# Mutational analysis of a minibinder against aminodeoxychorismate lyase

The target was aminodeoxychorismate lyase.

Target sequence: MPNTYYFYKGESRSSIICRMRKDMLEYINPLWKKRDLSLPFNSKEEAIILASIVEKETSLASERALIAGVFLNRLKLNMKLQSDPTVSYGLNMRDAKGLTRKHLQTHTPYNTYTNKGLPIAPIANPGKASLYAVFHPAKTDYLYFVADGSGGHKFSKTLEEHNKNVANWRKLQSSKVSNNTK

Starting binder sequence: DDFFENLSPDDREILEAFEKKMKKLKKEGKKERYKLYKEAYKKFIEWLKKPPDEDDEEDIEYFFMILQLMMN

Co-folded model of the target and the binder:
């Protein structure tokens, strides 16, 4: 039995959806009202879409605000988000493992390698922590991140530094079976 | 044949939310998002016609995810 959803006695499937929506509104409405107006969100829906990407990019509490910060910096600079989970979701894949260059180049309304800005819709149901992070992002100049073998990521401001980090990640992967860090 | 007459208040609330959003998106010329909602709307109607089953958790998550775009 999933711990996220409880069926109350006599509760319909639709009642659960309505409860979930009410709970989400109660959580996001104060965040929206009190938000830093320099955040590049035109609506609550855009914040939810970005939070869904943050949700899929990391399971580490220590990284949520950093990853949100990178994506928000990219949005402000009109850079493509280049998020692997948006590619796999748009192609109806189970996860982003084993993405190829062809996958990254295949247009879908979700693919942030082929489109600037946010996907057309969320790619997951974001948790409260991911929603919080997009409203309270880390204040950094980072524009890039890549897996570093620790279960987390190495962050950088410049493409040159990022390419060094990617090279390091590829070295680690060459001693292993597969690599899905692009 | 009595499908629409036998909808629960919560079923009707969700269907009306879809219809309202689709109408708004069509008026605004948002063709791709309109298609997304139209497909979800049709899936929701078909889902309501099926008896509750063990796959409902995944379907609930999908419909909730789509409906989050109706927050104003």
């Amino acid at each position: 039995m999933p711990n996220t959803y409880y069926f109350y006695k006599g509760e319909s499937r639709s009642s659960i959806i309505c409860r979930m929506r009410k709970d989400m509104l109660e959580y996001i409405n104060p965040l929206w009202k009190k938000r830093d107006l320099s955040l590049p969100f035109n609506s609550k829906e855009e914040a939810i879409i970005l939070a869904s990407i943050v949700e899929k990019e990391t399971s580490l509490a220590s990284e949520r605000a950093l990853i949100a910060g990178v994506f928000l910096n990219r949005l402000k600079l009109n850079m493509k988000l280049q998020s692997d989970p948006t590619v796999s979701y748009g192609l109806n894949m189970r996860d982003a493992k084993g993405l190829t260059r062809k996958h990254l180049q295949t247009h879908t309304p979700y693919n942030t390698y082929t489109n600037k800005g946010l996907p057309i819709a969320p790619i997951a149901n974001p948790g409260k922590a991911s929603l919080y992070a997009v409203f309270h992002p880390a204040k950094t100049d980072y524009l890039y991140f890549v897996a570093d073998g620790s279960g987390g990521h190495k962050f950088s401001k410049t493409l040159e530094e990022h390419n060094k980090n990617v090279a390091n990640w590829r070295k680690l992967q060459s001693s292993k079976v597969s690599n899905n860090t692009k | 044949d009595d499908f629409f007459e036998n909808l629960s208040p919560d079923d009707r609330e969700i269907l009306e939310a879809f219809e309202k959003k689709m109408k708004k998106l069509k008026k605004e010329g948002k063709k791709e998002r309109y298609k997304l909602y139209k497909e979800a709307y049709k899936k929701f109607i078909e889902w309501l016609k099926k008896p509750p089953d063990e796959d409902d958790e995944e379907d609930i998550e999908y419909f909730f995810m789509i409906l989050q775009l109706m927050m104003n």

All structures and outcomes below were predicted by computation, and none was measured experimentally.

## 1. K31D + D59L

K31D + D59L ranked about level with the starting design, which remained the reference, the best design so far. Neither binder position, in helices 3 and 4 respectively, touched the target consistently before or after mutation, which probably explained the tolerance of such different side chains.

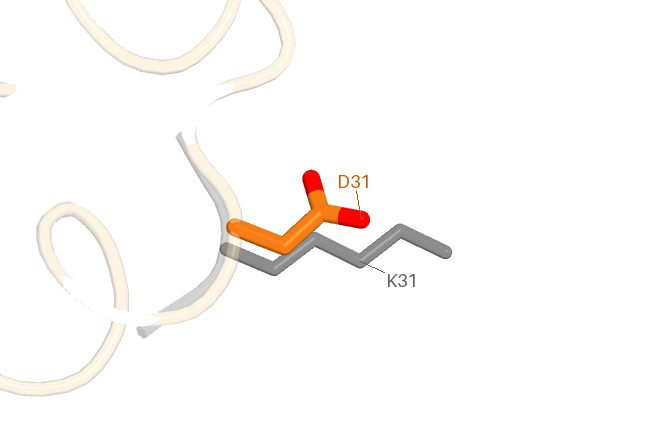
Close-up of K31D (old side chain gray, new one orange), with no target residue, otherwise shown in blue, near enough to be drawn. Throughout, dashed lines are the polar contacts of just the one model drawn; the description keeps to bonds found in a majority of the models.

## 2. M71A + N72Y

M71A + N72Y left predicted binding essentially unchanged. In the binder's C-terminal tail, Met71 had lain against target Met24, Leu25 and Ile48 and made a backbone hydrogen bond to Glu45. Alanine retained only Leu25, which the new Tyr72 also reached. Either the methionine contributed little or the tyrosine compensated.

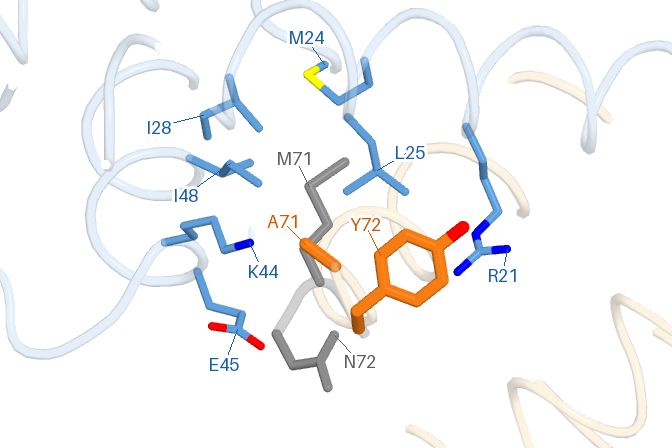
M71A + N72Y near target Met24, Leu25, Glu45 and Ile48.

## 3. D10R + M65F

D10R + M65F ranked far worse than the reference. Met65, in binder helix 4, had rested on target Tyr89 and Pro122 to Ala124, with a backbone hydrogen bond to Asn125. Phenylalanine lost Tyr89, Ile123 and that bond, suggesting that a rigid ring fitted less well than a flexible chain. In helix 2, arginine lost the contact of Asp10 with target Ser15 and reversed the charge, so either mutation could have been responsible.

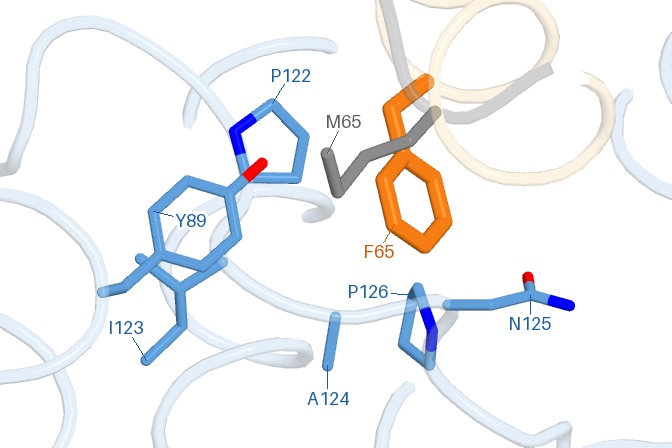
M65F beside target Tyr89 and the Pro122 to Pro126 segment.

## 4. E32L + P52Q

With E32L + P52Q, the ranking hardly moved. Binder position 32 stayed at the fringe of target Ile120. Gln52, in a binder loop, kept the proline's contact with target Arg13 and added hydrogen bonds to the backbone of Glu11 and Arg13. Binder Asp56 no longer lay against Arg13, however, which may have offset the gain.

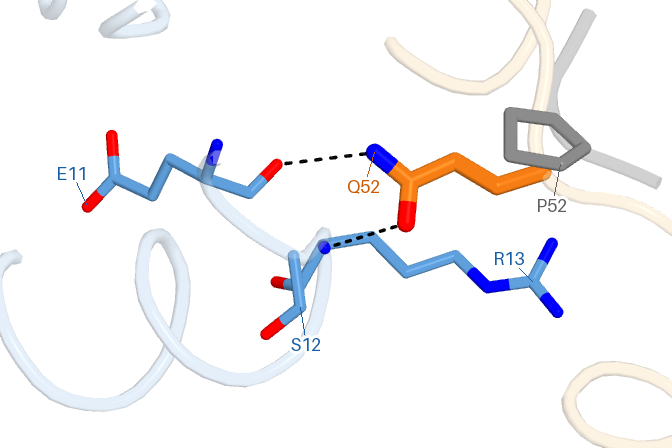
P52Q alongside target Glu11, Ser12 and Arg13.

## 5. W47E + Q68W

W47E + Q68W was predicted to weaken binding greatly. Trp47, in binder helix 3, had covered target Arg13 and Ile17, whereas glutamate only grazed Arg13 despite its complementary charge. In helix 4, Gln68 had contacted target Ile48 and hydrogen-bonded to Asn125. Tryptophan there reached further, to Glu45, Ile49, Ala121 and Pro122, but the binder shifted and lost contacts elsewhere. Removing one large ring and inserting another could both have disturbed the fit.

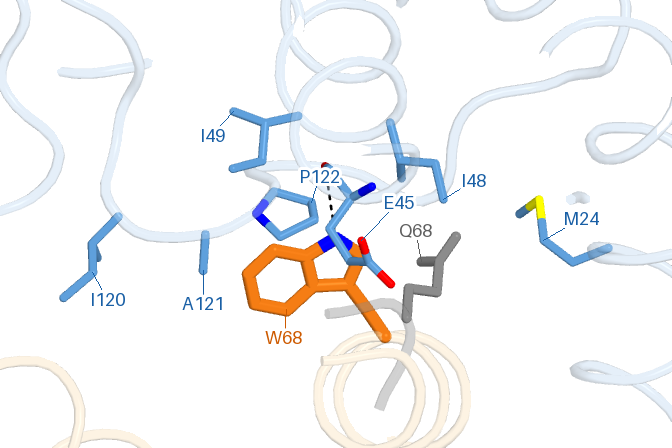
Q68W among target Glu45, Ile48, Ile49, Ala121 and Pro122.

## 6. I60A + F64V

For I60A + F64V, predicted binding was weaker. Both positions lay on the same face of binder helix 4. Ile60 had contacted target Ile16, Ile17 and Met20, and alanine kept only Ile17. Phe64 had spanned target Met20, Arg21, Met24 and Asn125, while valine reached just Ile17 and Met20. The shorter side chains probably left this largely hydrophobic surface underfilled.

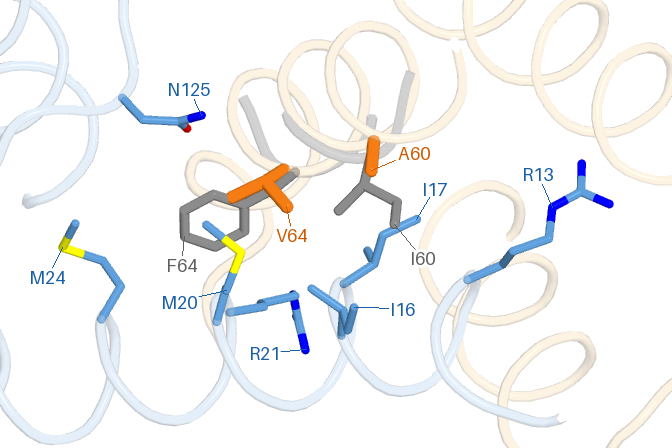
I60A + F64V facing target Ile16, Ile17, Met20, Arg21 and Met24.

## 7. E61A + N72V

E61A + N72V made no appreciable difference to the ranking. Position 61, in binder helix 4, hydrogen-bonded to target Asn125 through its backbone, so alanine preserved the interaction. The terminal residue merely exchanged a marginal contact with target Glu45 for one with Lys44.

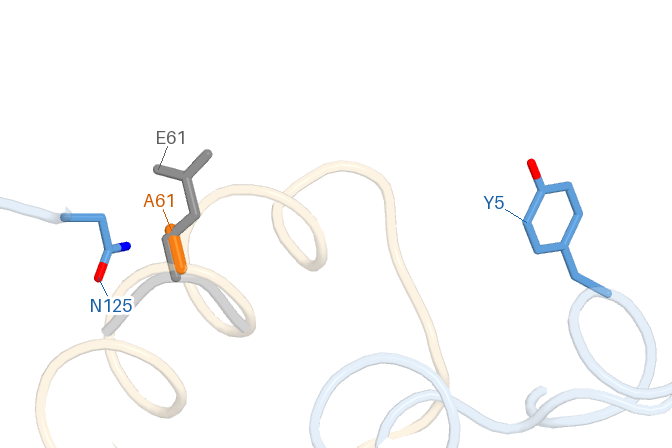
E61A near target Tyr5 and Asn125.

## 8. F64D + M65T

The F64D + M65T variant ranked worse. Asp64 gained a hydrogen bond to target Asn125 but lost Arg21 and Met24, while Thr65 retained only Pro122 and Ala124. The backbone bonds from binder positions 61 and 65 to Asn125 also disappeared. A new polar interaction apparently could not replace the lost nonpolar surface.

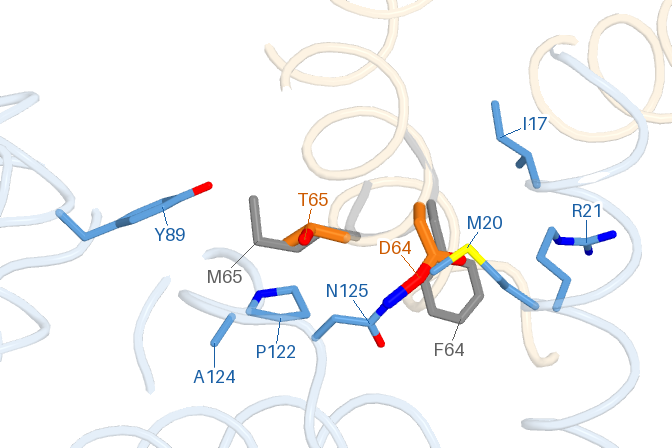
F64D + M65T with target Met20, Arg21, Pro122, Ala124 and Asn125.

## 9. E61Q + F64L

E61Q + F64L had little effect on predicted binding. Gln61 hydrogen-bonded to target Asn125, and Leu64 preserved the phenylalanine's contacts with target Met20, Arg21 and Asn125, giving up Met24. A sufficiently large aliphatic side chain thus seemed able to replace the ring.

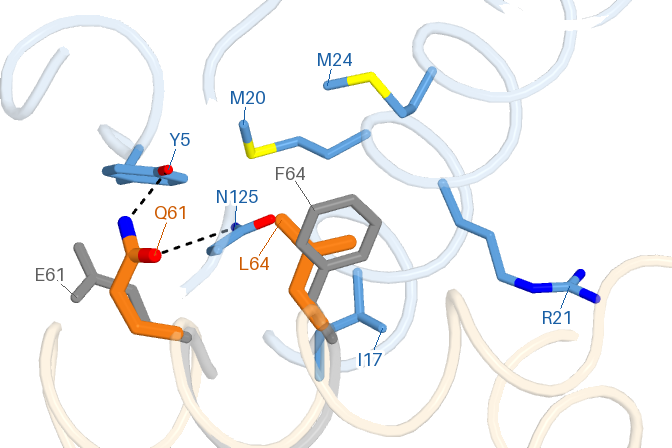
E61Q + F64L against target Met20, Arg21, Met24 and Asn125.

## 10. F44N + I60K

F44N + I60K ranked much worse than the reference. Lys60 kept none of the isoleucine's contacts with target Ile16, Ile17 and Met20, consistent with a charged group being unsuited to that nonpolar patch. Phe44, in binder helix 3, had only brushed target Ser14 and Ile17, and asparagine lost even that. Its replacement might also have loosened the binder's own core.

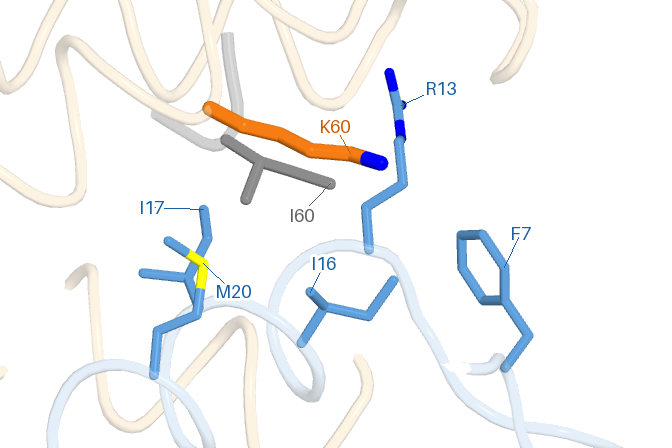
I60K near target Arg13, Ile16, Ile17 and Met20.

## 11. W47A + L67M

Predicted binding for W47A + L67M was weaker. Ala47 kept the backbone hydrogen bond to target Arg13 but lost the ring's contacts with Arg13 and Ile17, and binder Ile60 also parted from Ile17. In helix 4, Met67 remained as peripheral to target Ile17 and Arg21 as leucine had been. The missing tryptophan was therefore the likelier cause.

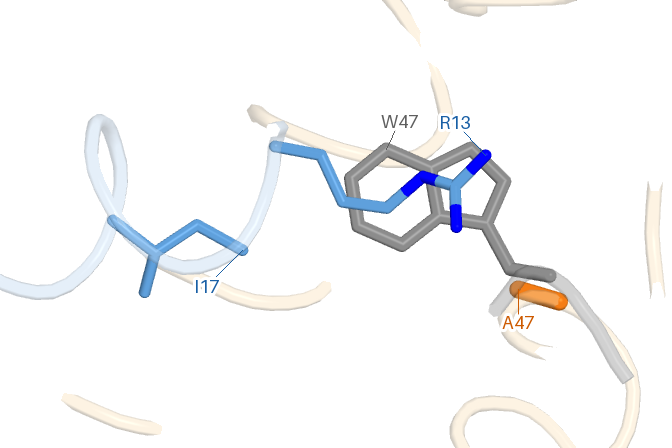
W47A opposite target Arg13 and Ile17.

## 12. E32Q + N72Y

E32Q + N72Y ranked on a par with the reference. Gln32, like glutamate, lay at the edge of target Pro109 and Ile120. Tyr72 again met target Leu25, this time with binder Met71 intact, yet the added contact brought no evident benefit.

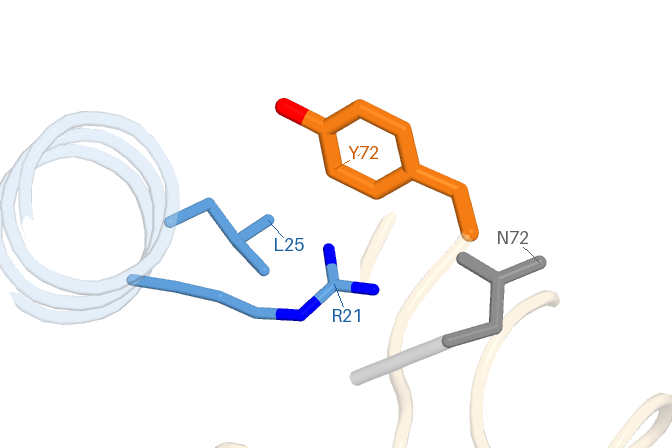
N72Y near target Arg21 and Leu25, with the old binder superimposed on the new pose.

## 13. L67Y + Q68L

L67Y + Q68L was predicted to strengthen binding and became the new reference. Where Leu67 had made only glancing contacts, tyrosine lay along target Ile17, Cys18 and Arg21 and formed a backbone hydrogen bond to Arg21. Leu68 gave up the glutamine's bond to target Asn125 but added Met24 and Leu25 to the existing Ile48 contact. Both mutations plausibly buried more nonpolar surface, although their contributions were not separated.

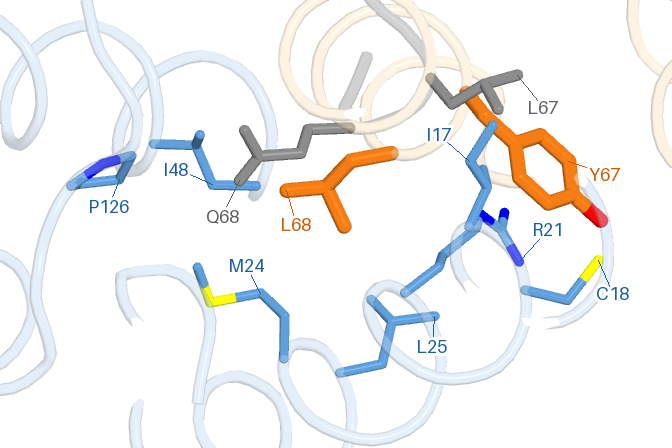
L67Y + Q68L with target Ile17, Cys18, Arg21, Met24, Leu25 and Ile48.

## 14. F44S + W47Y

F44S + W47Y ranked worse than the new reference. Tyr47 preserved the contact and backbone hydrogen bond with target Arg13 but did not reach Ile17, and Ser44 lost the phenylalanine's slight contact with target Ser14 and Ile17. Reduced coverage of Ile17 was a possible cause, as was poorer packing within the binder.

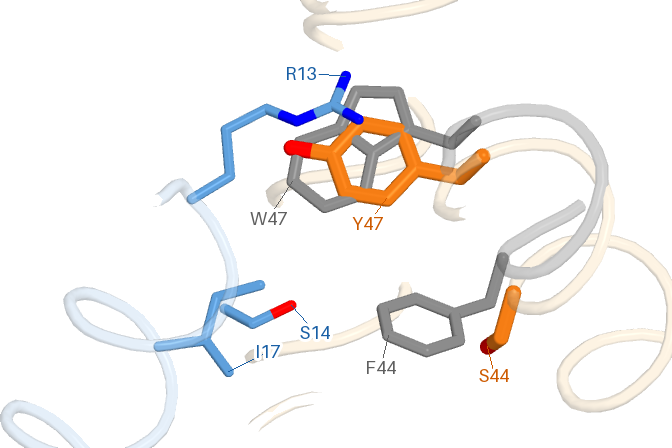
F44S + W47Y beside target Arg13, Ser14 and Ile17.

## 15. L36F + L69T

L36F + L69T ranked better and was carried forward as the reference. In binder helix 3, Leu36 had touched only target Ile120, while phenylalanine extended to Pro109 and Tyr110. Nearby, binder Tyr37 gained Ile120 and Glu32 hydrogen-bonded to target His107, although Arg33 lost its bond to the Ile120 backbone. In helix 4, Thr69 kept target Ala121 but lost Glu45 and Pro122. The contacts pointed to the added ring as the source of the gain, but neither mutation was tested alone.

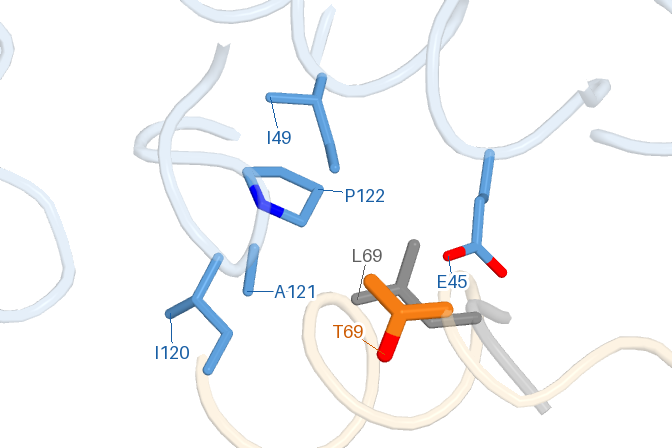
L69T near target Glu45, Ala121 and Pro122.

## 16. Y62F + F64L

Y62F + F64L left the ranking much as it was. Position 62, in binder helix 4, stayed in marginal contact with target Tyr89 without its hydroxyl group. Leu64 once more held target Met20, Arg21 and Asn125 but not Met24, supporting leucine as an adequate substitute.

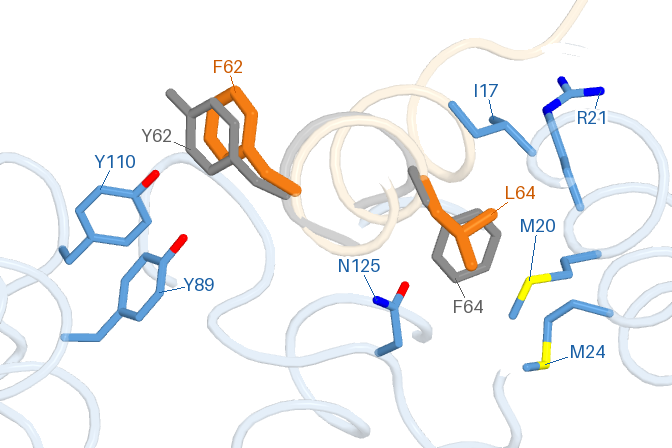
Y62F + F64L with target Met20, Arg21, Met24, Tyr89 and Asn125.

## 17. K21L + L68Y

With K21L + L68Y, predicted binding was weaker. Lys21, in binder helix 2, had formed a salt bridge with target Glu45, and leucine made no lasting contact. Tyr68 kept the leucine's contacts with target Arg21, Met24 and Ile48 and added a hydrogen bond to the Met1 backbone. The lost salt bridge was the more visible cost, though the bulkier ring may also have fitted poorly.

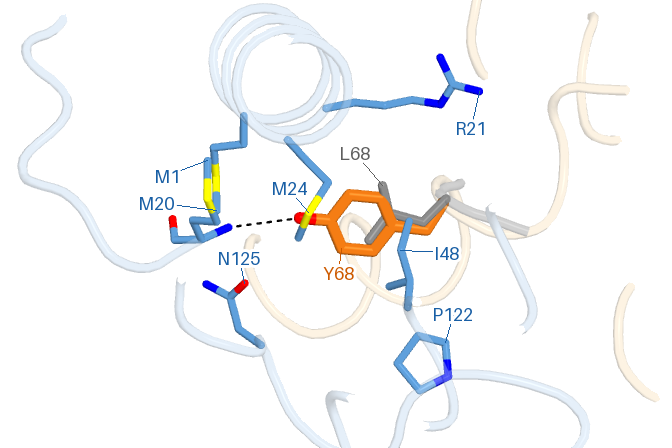
L68Y among target Met1, Arg21, Met24 and Ile48.

## 18. P52D + E61V

P52D + E61V ranked about the same as the reference. Asp52 kept the proline's contact with target Arg13 and added a salt bridge, while Val61 largely withdrew from target Asn125. The new charge pair may have added little because binder Asp56 already paired with Arg13.

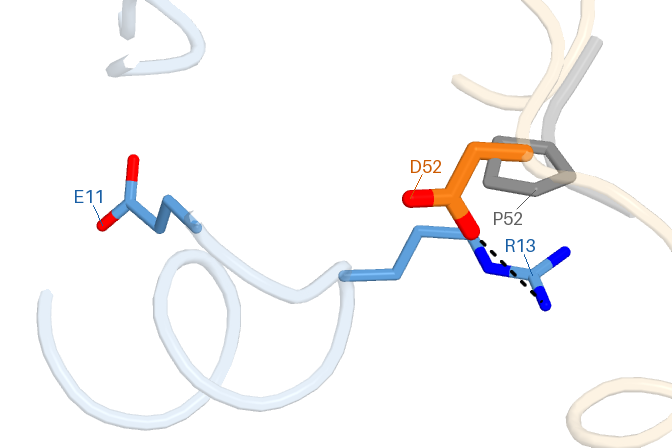
P52D next to target Glu11 and Arg13.

## Final design and target preferences

The best design was variant 15, which carried L36F + L67Y + Q68L + L69T. It ranked better than the starting design, and its interface was predicted with confidence.

Final binder sequence: DDFFENLSPDDREILEAFEKKMKKLKKEGKKERYKFYKEAYKKFIEWLKKPPDEDDEEDIEYFFMIYLTMMN

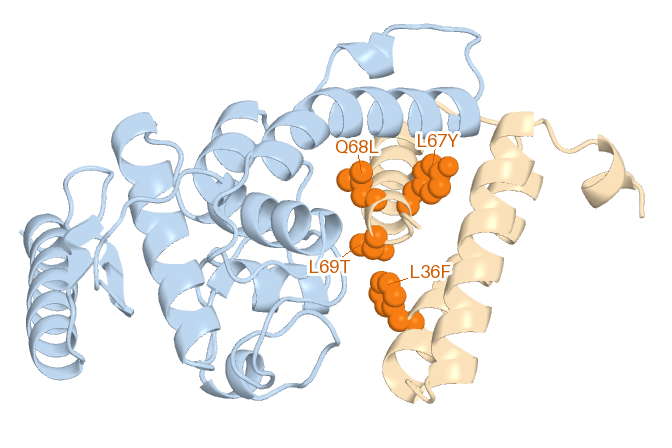
The final complex, with the target in pale blue, the binder in pale orange and side chains differing from the start as orange spheres.

The predictions favored hydrophobic coverage of the target helix running from Arg13 to Leu25, chiefly by binder helix 4. The preferred binder residues were isoleucine at 60 against target Ile16, phenylalanine or leucine at 64 against Met20 and Arg21, tyrosine at 67 along Ile17 and Cys18, and leucine at 68 between Met24 and Ile48. Tryptophan at 47 covered target Arg13 and Ile17. On the neighboring target loops, the predictions favored flexible methionine at 65 over Pro122 and Ala124, and phenylalanine at 36 against Pro109, Tyr110 and Ile120, accompanied by threonine at 69.

Salt bridges from binder Asp56 to target Arg13 and from binder Lys21 to target Glu45 flanked this core, but extra polar bonds from position 52 brought no predicted gain. Binder positions 31, 32, 59, 61, 62, 71 and 72 also tolerated the substitutions tried.

The predictions argued against small or charged residues at 47, 60 and 64, tyrosine at 47, phenylalanine or threonine at 65, large aromatics at 68, small polar residues at 44, arginine at 10 and loss of Lys21. Because mutations were always made in pairs, these preferences for individual positions remained inferences.